# Antibody changes against a bacterial peptidase C39-like domain-containing protein

The target was a bacterial peptidase C39-like domain-containing protein, with the sequence: MIKVFTTKSKSKGENGNCLAASLASVLELQIEQIPQFENMTKDTWKDALFEWASKSGYAIRFTKNPPVGFAIGVGIHPEGEFHAVVVLNGEFFFDPNGSDEFYETHRYYIDAFHTDPSMQIPPYLDSGDGLIVQNAI

The starting antibody Fv, numbered sequentially along each chain, was: VH: EVKLEESGGGLVQPGGSMKLSCVASGFDSDDSAMNWVRQSPEKGLEWVAEILNLMGVVGTHYAESVKGRFTISRDDSKSSVYLQMNNLRPEDTGIYYCTRNEKIGMAYWGQGTLVTVSA VL: DIVLTQSPASLAVSLGQRATISCRASESLSRSKYNLLNWFQQKPGQPPKLLIYSASKLESGVPARFSGSGSGTDFSLNIHPMEEDDIAMYFCQQNKKYPPTFGGGTKLEIK

A model of the two together, with the target as the first chain:
């Protein structure tokens, strides 16, 4: 894990890229290597994430249970907006917006990790937790 | 203009089943937590279940007392949330409210539907 | 589960005076600079109505005579000046951890 900060903010009239920055932080990438998910709709970003991950040699899992290790925590900021941060064992670790402390209870997690590039690992959903990822493959 | 309307309550025997419905109207988005909260004289206000669509990921959570017996679901084409209640017990008796969050608070409440579980 | 203890269970306040209702949590409700505690009013035969969210933020349409304060484990709802319309049950509610939990309520009456 490396700390990658957001490069876009609503204070500058842009769509915030906290999801992209969190992915880059967990996977140790440059933010420019991540698709601009902040410019996608709620109906398209998940398929784009799974497609990018499959082509790039990463596995992606959406889960309600806290994953072991570094992952992305997704929730609603107390001011009412979607936000993604880096967690360690489900606990707040790093906010790509530069906040020292966070926020709201995480509603779900995105677990993203390296795979062998020679192996095709299909994206998967955590079963039995009551988490449904709409419009995913 | 926003409104939540519950239906489906009534009298049921212990061990029976019942399905509650909540129709939500006037809301701009599916991206909000919807809850069932029940109220009884014995236990006061008690959260029962939540269903949340956040950026197209739908998650559910249940009170431990109802887990495995109750199922919360949604049908966005009908702007509806449901609570399927199985293996009902006398302690499930109460007024069941459908609620919707705004930000982090339950800002919208229906009028409630009474569920009575009695022999 | 986080237990919320309200005090007093019942309170009578003269018109125009200050009513103060306390809520104590079994563990801290703080997350970052926010305190994840809400306050509700419930009149007979009606559902609860959200008054205060995040400990001190006034919900839209709620009169300014309502205010919330506190942090960590200790919170208060203040009503000043007390009016007849404020006769109701009042509940605190935490939204920090599943399950969200409610206080036992405080009955507020005119003295």

All structures and effects on binding described here came from prediction, not from laboratory measurement.

## Round 1: heavy L54Y + V57Y + V58H

With three aromatic side chains placed in CDR-H2, computed binding went down. Neither the starting design nor the variant could be placed reliably on the target, so no contacts explained the drop. The start remained the working design.

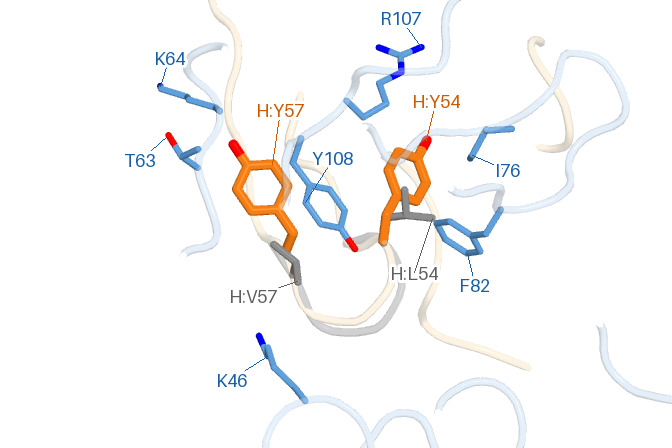
Heavy L54Y + V57Y near target I76, F82, R107 and Y108, with old side chains gray, new ones orange and target residues blue. Here and below, any dashes link polar atoms that lie close in one sampled model; the text counts only contacts that most of the models share.

## Round 2: heavy L54F + V58P + G59S

These changes to the same loop were disfavored by the calculation. Proline and the loss of glycine both restrict a backbone, but with the binding geometry still uncertain, the cause stayed open.

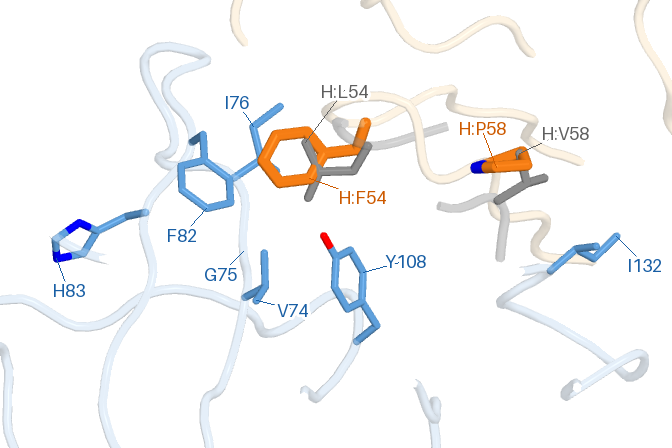
Heavy L54F + V58P near target V74, I76, F82, Y108 and I132.

## Round 3: heavy G56R + I104V, light K96Y

This combination was predicted to impair binding. It added a positive charge to CDR-H2, trimmed CDR-H3 and removed a charge from CDR-L3, without yielding a dependable interface to interpret.

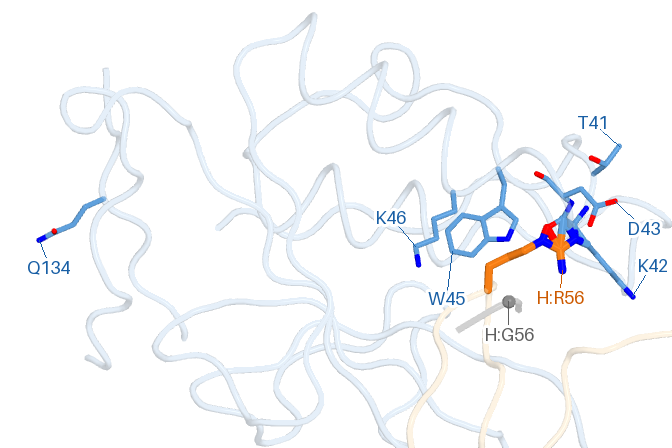
Heavy G56R near target K42, D43, W45 and K46.

## Round 4: heavy A33F + G56D + I104L, light L36T

Computed binding fell with these four changes. An acid at heavy 56 did not settle the complex any more than a base had, although the accompanying changes obscured its own effect.

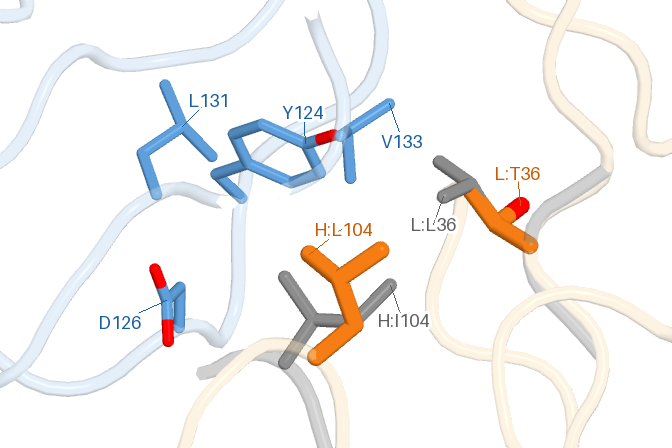
Heavy I104L and light L36T near target Y124, D126, L131 and V133, with the old binder laid onto the new pose.

## Round 5: heavy V58I + G59R, light N95K

The calculation disfavored this set, which enlarged a hydrophobic side chain and added two positive charges. The antibody's position remained too uncertain to show why.

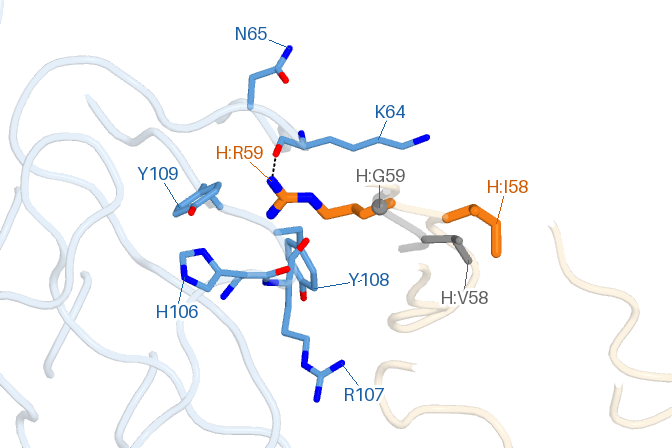
Heavy V58I + G59R near target K64, H106, R107 and Y108, with the old binder superposed on the new pose.

## Round 6: heavy L54I + G59K, light R31K

Two conservative swaps and a lysine in place of glycine were predicted to impair binding. Again, no trustworthy contacts emerged.

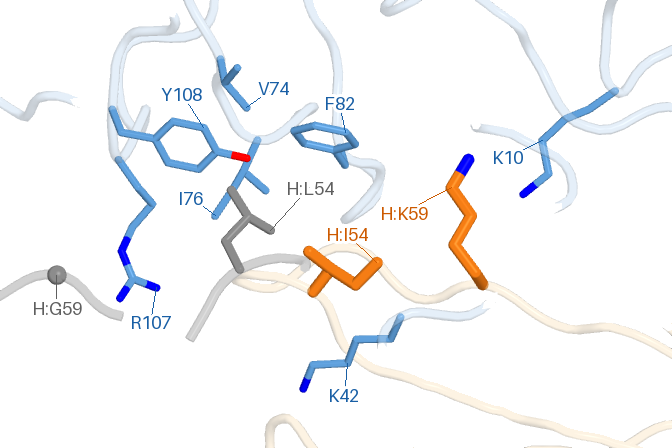
Heavy L54I + G59K near target K42, V74, I76, F82 and Y108.

## Round 7: heavy E50D + G56I, light R31I + L36W

Computed binding went down when an acid was shortened and three hydrophobic side chains were introduced. The model offered no settled arrangement, and the starting sequence was still the working design.

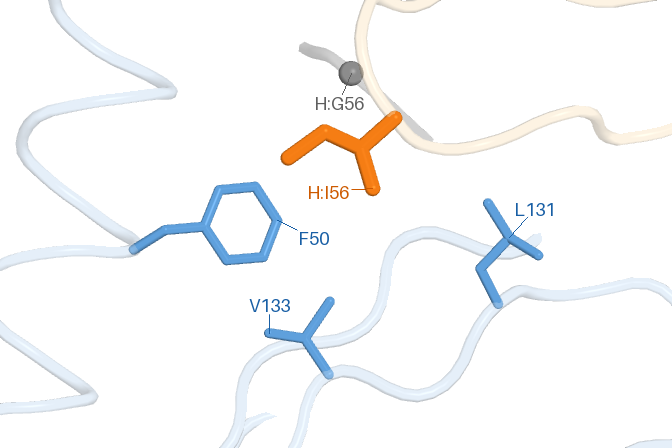
Heavy G56I near target F50, L131 and V133, with the old binder laid onto the new pose.

## Round 8: heavy N53E + V58L, light R31S

Together, these changes were predicted to improve binding greatly, and they were carried forward. A well-defined interface appeared where none had been resolved. In CDR-H2, heavy E53 formed a salt bridge with target K42. Heavy L58 rested against target I132, and their backbones were hydrogen-bonded. Light S31, in CDR-L1, only grazed target F102, Y103 and E104.

Charge pairing and hydrophobic contact plausibly anchored the heavy loop, while serine may have fitted where arginine was too bulky. None of the three changes was tested alone.

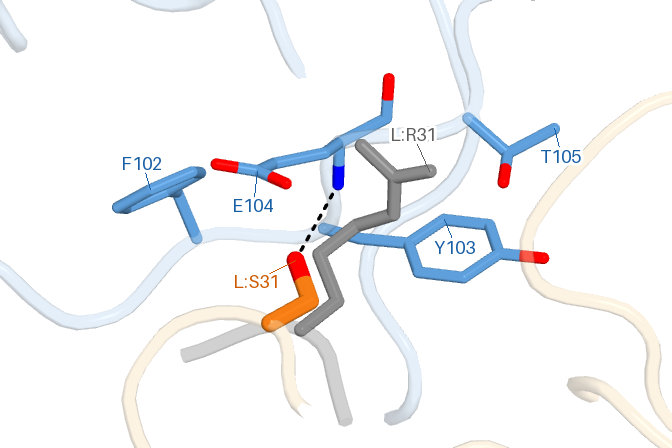
Light R31S near target F102, Y103, E104 and T105.

## Round 9: heavy E50P + G56S, light Y34R

Computed binding dropped sharply with this trio, and the defined interface was lost. In the working design, heavy E50 had formed a salt bridge with target R107, which proline could not supply. Light Y34 had lain against target H77 and P78 and hydrogen-bonded to H77, while heavy G56 had skimmed target K42, K46 and I132 to Q134. Losing the charge pair, losing the ring or crowding the glycine site could each have contributed.

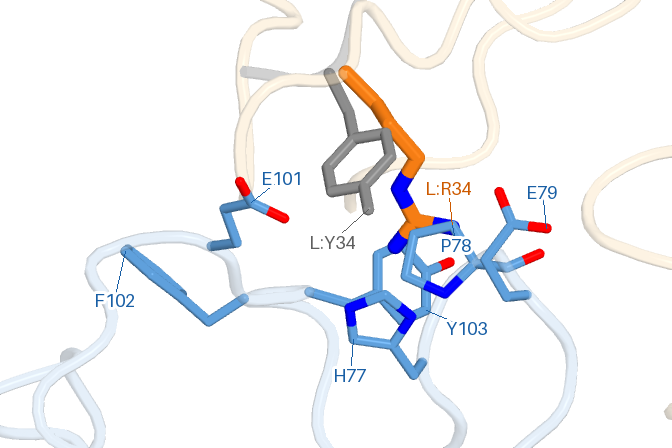
Light Y34R near target H77, P78 and E79, with the variant laid onto the earlier design's pose.

## Round 10: heavy S32Y, light Y98F + P100F

These three aromatic substitutions were favored by the calculation and entered the working design. In CDR-L3, light Y98 had only brushed target T105, H106 and R107, whereas F98 sat firmly against T105 and R107. Light F100 reached target T105, where proline had made no lasting contact. Heavy 32 stayed clear of the target before and after.

The gain probably came from the two phenyl rings covering the threonine methyl group and the arginine's hydrocarbon stem, since polar residues also offer nonpolar surface.

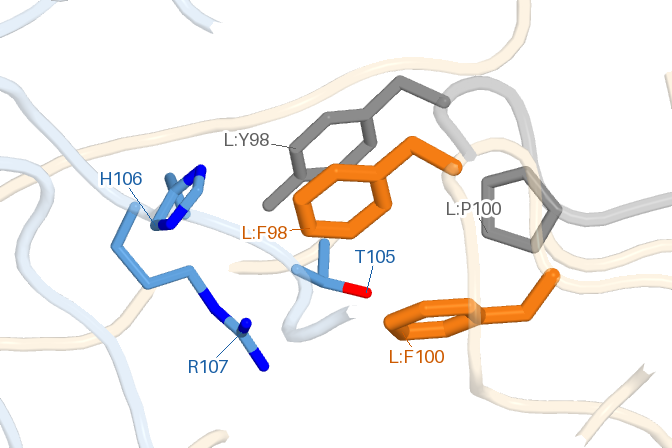
Light Y98F + P100F near target T105, H106 and R107.

## Round 11: heavy M55F + G56E + K103Q, light S31L

This set was predicted to impair binding severely, leaving no reliable placement. Heavy M55 had nestled against target W45 and F82, with a backbone hydrogen bond to W45, and heavy K103 had contacted target E79 and G80. Heavy G56 and light S31, both small residues in glancing contact, were enlarged. Crowding was a possible cause, but the four effects could not be separated.

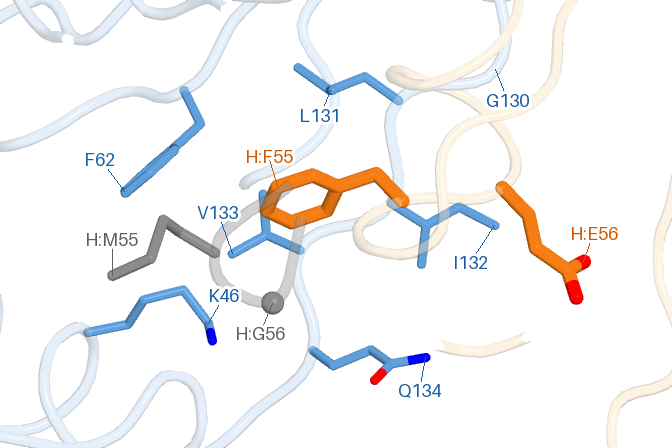
Heavy M55F + G56E near target K46, F62, I132 and Q134, with the variant superposed on the earlier design's pose.

## Round 12: heavy L54D, light S30T + S54G

The calculation strongly disfavored these changes. Heavy L54 had been surrounded by target V74, G75, I76, F82, R107 and Y108, with a backbone hydrogen bond to Y108. In the variant the antibody moved, and heavy D54 ended up near the like charge of target D43. Heavy M55 left target W45 for Y108, and new CDR-H2 contacts with target F62 and K64 did not compensate.

Neither light position engaged the target before or after. The likeliest explanation was therefore the cost of putting a carboxylate into a largely hydrophobic pocket.

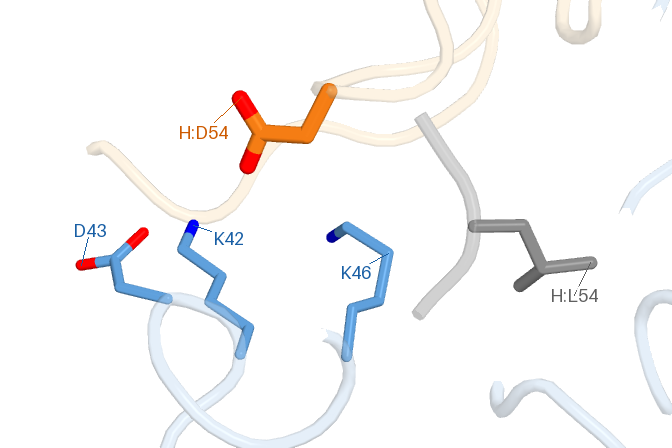
Heavy L54D near target K42, D43 and K46, with the old binder laid onto the new pose.

## Round 13: heavy E50G + L58W + I104F, light Y34N

Computed binding went far down with these substitutions, and the complex became ill-defined. They removed the acid paired with target R107 and the tyrosine that had covered target H77 to E79 and hydrogen-bonded to E79. They also put large rings where heavy L58 had met target I132 and heavy I104 had met target P78. As in round 9, heavy E50 and light Y34 were lost together, so their individual importance remained unresolved.

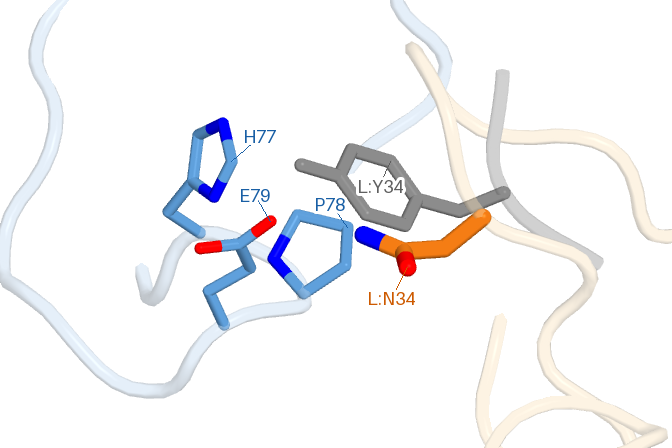
Light Y34N near target H77, P78 and E79, with the variant laid onto the earlier design's pose.

## Round 14: heavy A33P + L52V + M55W, light S32G

These four changes were predicted to improve binding and were kept. Heavy W55 retained methionine's contacts with target W45 and F82, including the backbone hydrogen bond, and added target C18, V74, H83 and A84. The broad indole seemed to fill this hydrophobic recess more completely, though its share of the gain was not isolated.

Heavy V52 kept target R107 but gave up I76, which the previously unengaged CDR-H1 position, now heavy P33, took over. Light G32 only skimmed target D100 to F102, where serine had pressed against F102. Elsewhere, heavy D31 reached target F82 and light K97 formed a salt bridge with target E104, while heavy K103 left target E79 and G80.

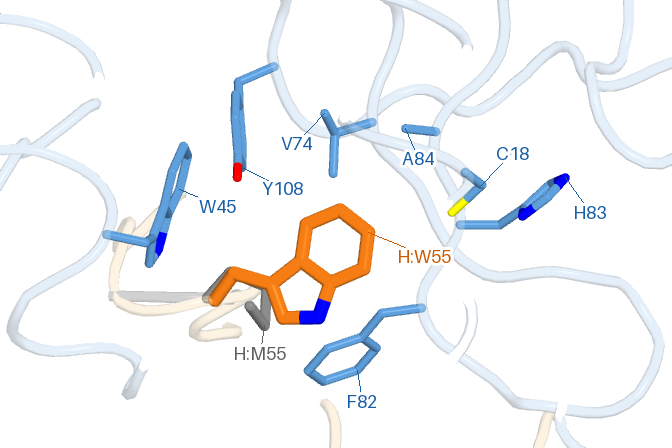
Heavy M55W among target C18, W45, V74, F82, H83 and A84.

## Round 15: heavy L54M + W55F + G56T, light L36F

Computed binding fell steeply with this combination. The antibody was repositioned, and both hydrophobic anchors left their sites. Heavy M54 merely grazed target K42 and D43, and heavy F55 lay against target K46, F62 and Y108. Heavy T56 lost glycine's faint contacts, and the salt bridge from heavy E53 to target K42 broke.

Light F36 added target Y103 and E104 to leucine's contact with P78, without rescuing the variant. Hydrophobicity alone appeared insufficient in CDR-H2, where side-chain shape or the glycine's backbone freedom probably mattered too.

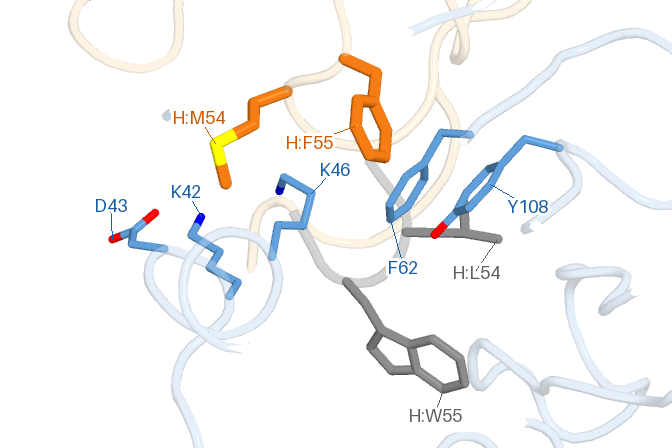
Heavy L54M + W55F near target K42, D43, K46, F62 and Y108, with the old binder superposed on the new pose.

## Round 16: light G32W + K33L + Y34G

This reworking of CDR-L1 was strongly disfavored by the calculation. Light G32 and K33 had made only marginal contacts around target E101. Now light W32 lay against target H77, S99 and F102 and shared a backbone hydrogen bond with E101, while light L33 met target H77 and P78.

Light G34, however, kept none of the tyrosine's contacts with target H77, P78, E79 and E101. Light S31 lost its hydrogen bond to the backbone of target F102, light L36 left P78, and light K96 met Y103 but lost its salt bridge to E104. The new hydrophobic contacts apparently could not replace this network.

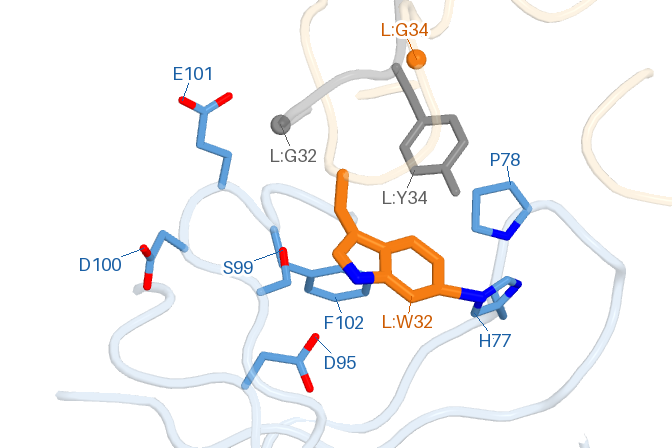
Light G32W + Y34G near target H77, P78, S99, E101 and F102.

## What the target wants from a binder

The best design combined rounds 8, 10 and 14, and its predicted binding was far better than that of the start. Its sequence was: VH: EVKLEESGGGLVQPGGSMKLSCVASGFDSDDYPMNWVRQSPEKGLEWVAEIVELWGVLGTHYAESVKGRFTISRDDSKSSVYLQMNNLRPEDTGIYYCTRNEKIGMAYWGQGTLVTVSA VL: DIVLTQSPASLAVSLGQRATISCRASESLSSGKYNLLNWFQQKPGQPPKLLIYSASKLESGVPARFSGSGSGTDFSLNIHPMEEDDIAMYFCQQNKKFPFTFGGGTKLEIK

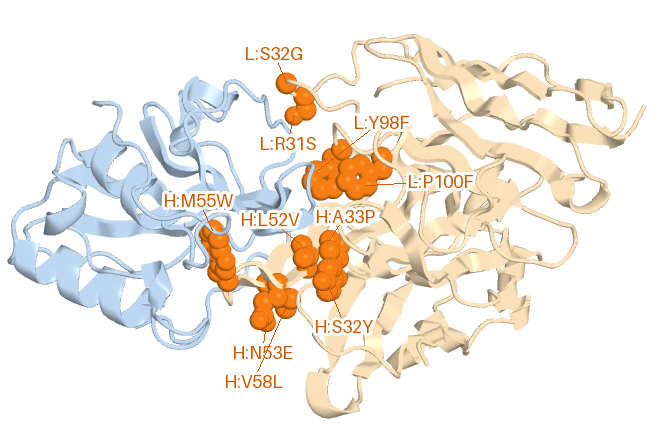
The whole final complex, with the target pale blue, the binder pale orange and side chains that differ from the start shown as orange spheres.

The predictions favored an interface centered on CDR-H2, with leucine at heavy 54 between target V74, I76, F82 and Y108, and tryptophan at heavy 55 beside target W45 and H83. Aliphatic heavy V57 and L58 extended it to target F62, L131 and I132. Acids at heavy 50 and 53 complemented target R107 and K42.

On the light chain, the favored design used tyrosine at 34 against target H77 to E79, a small serine at 31, and phenylalanines at 98 and 100 over target T105. Light K57 paired with target E79, and light K96 and K97 with target E104.

The calculations argued most directly against a negative charge at heavy 54. Every variant that replaced heavy E50, heavy G56 or light Y34, or put phenylalanine at heavy 55, was also disfavored. Those changes always came with others, so they marked risks to avoid rather than proven requirements.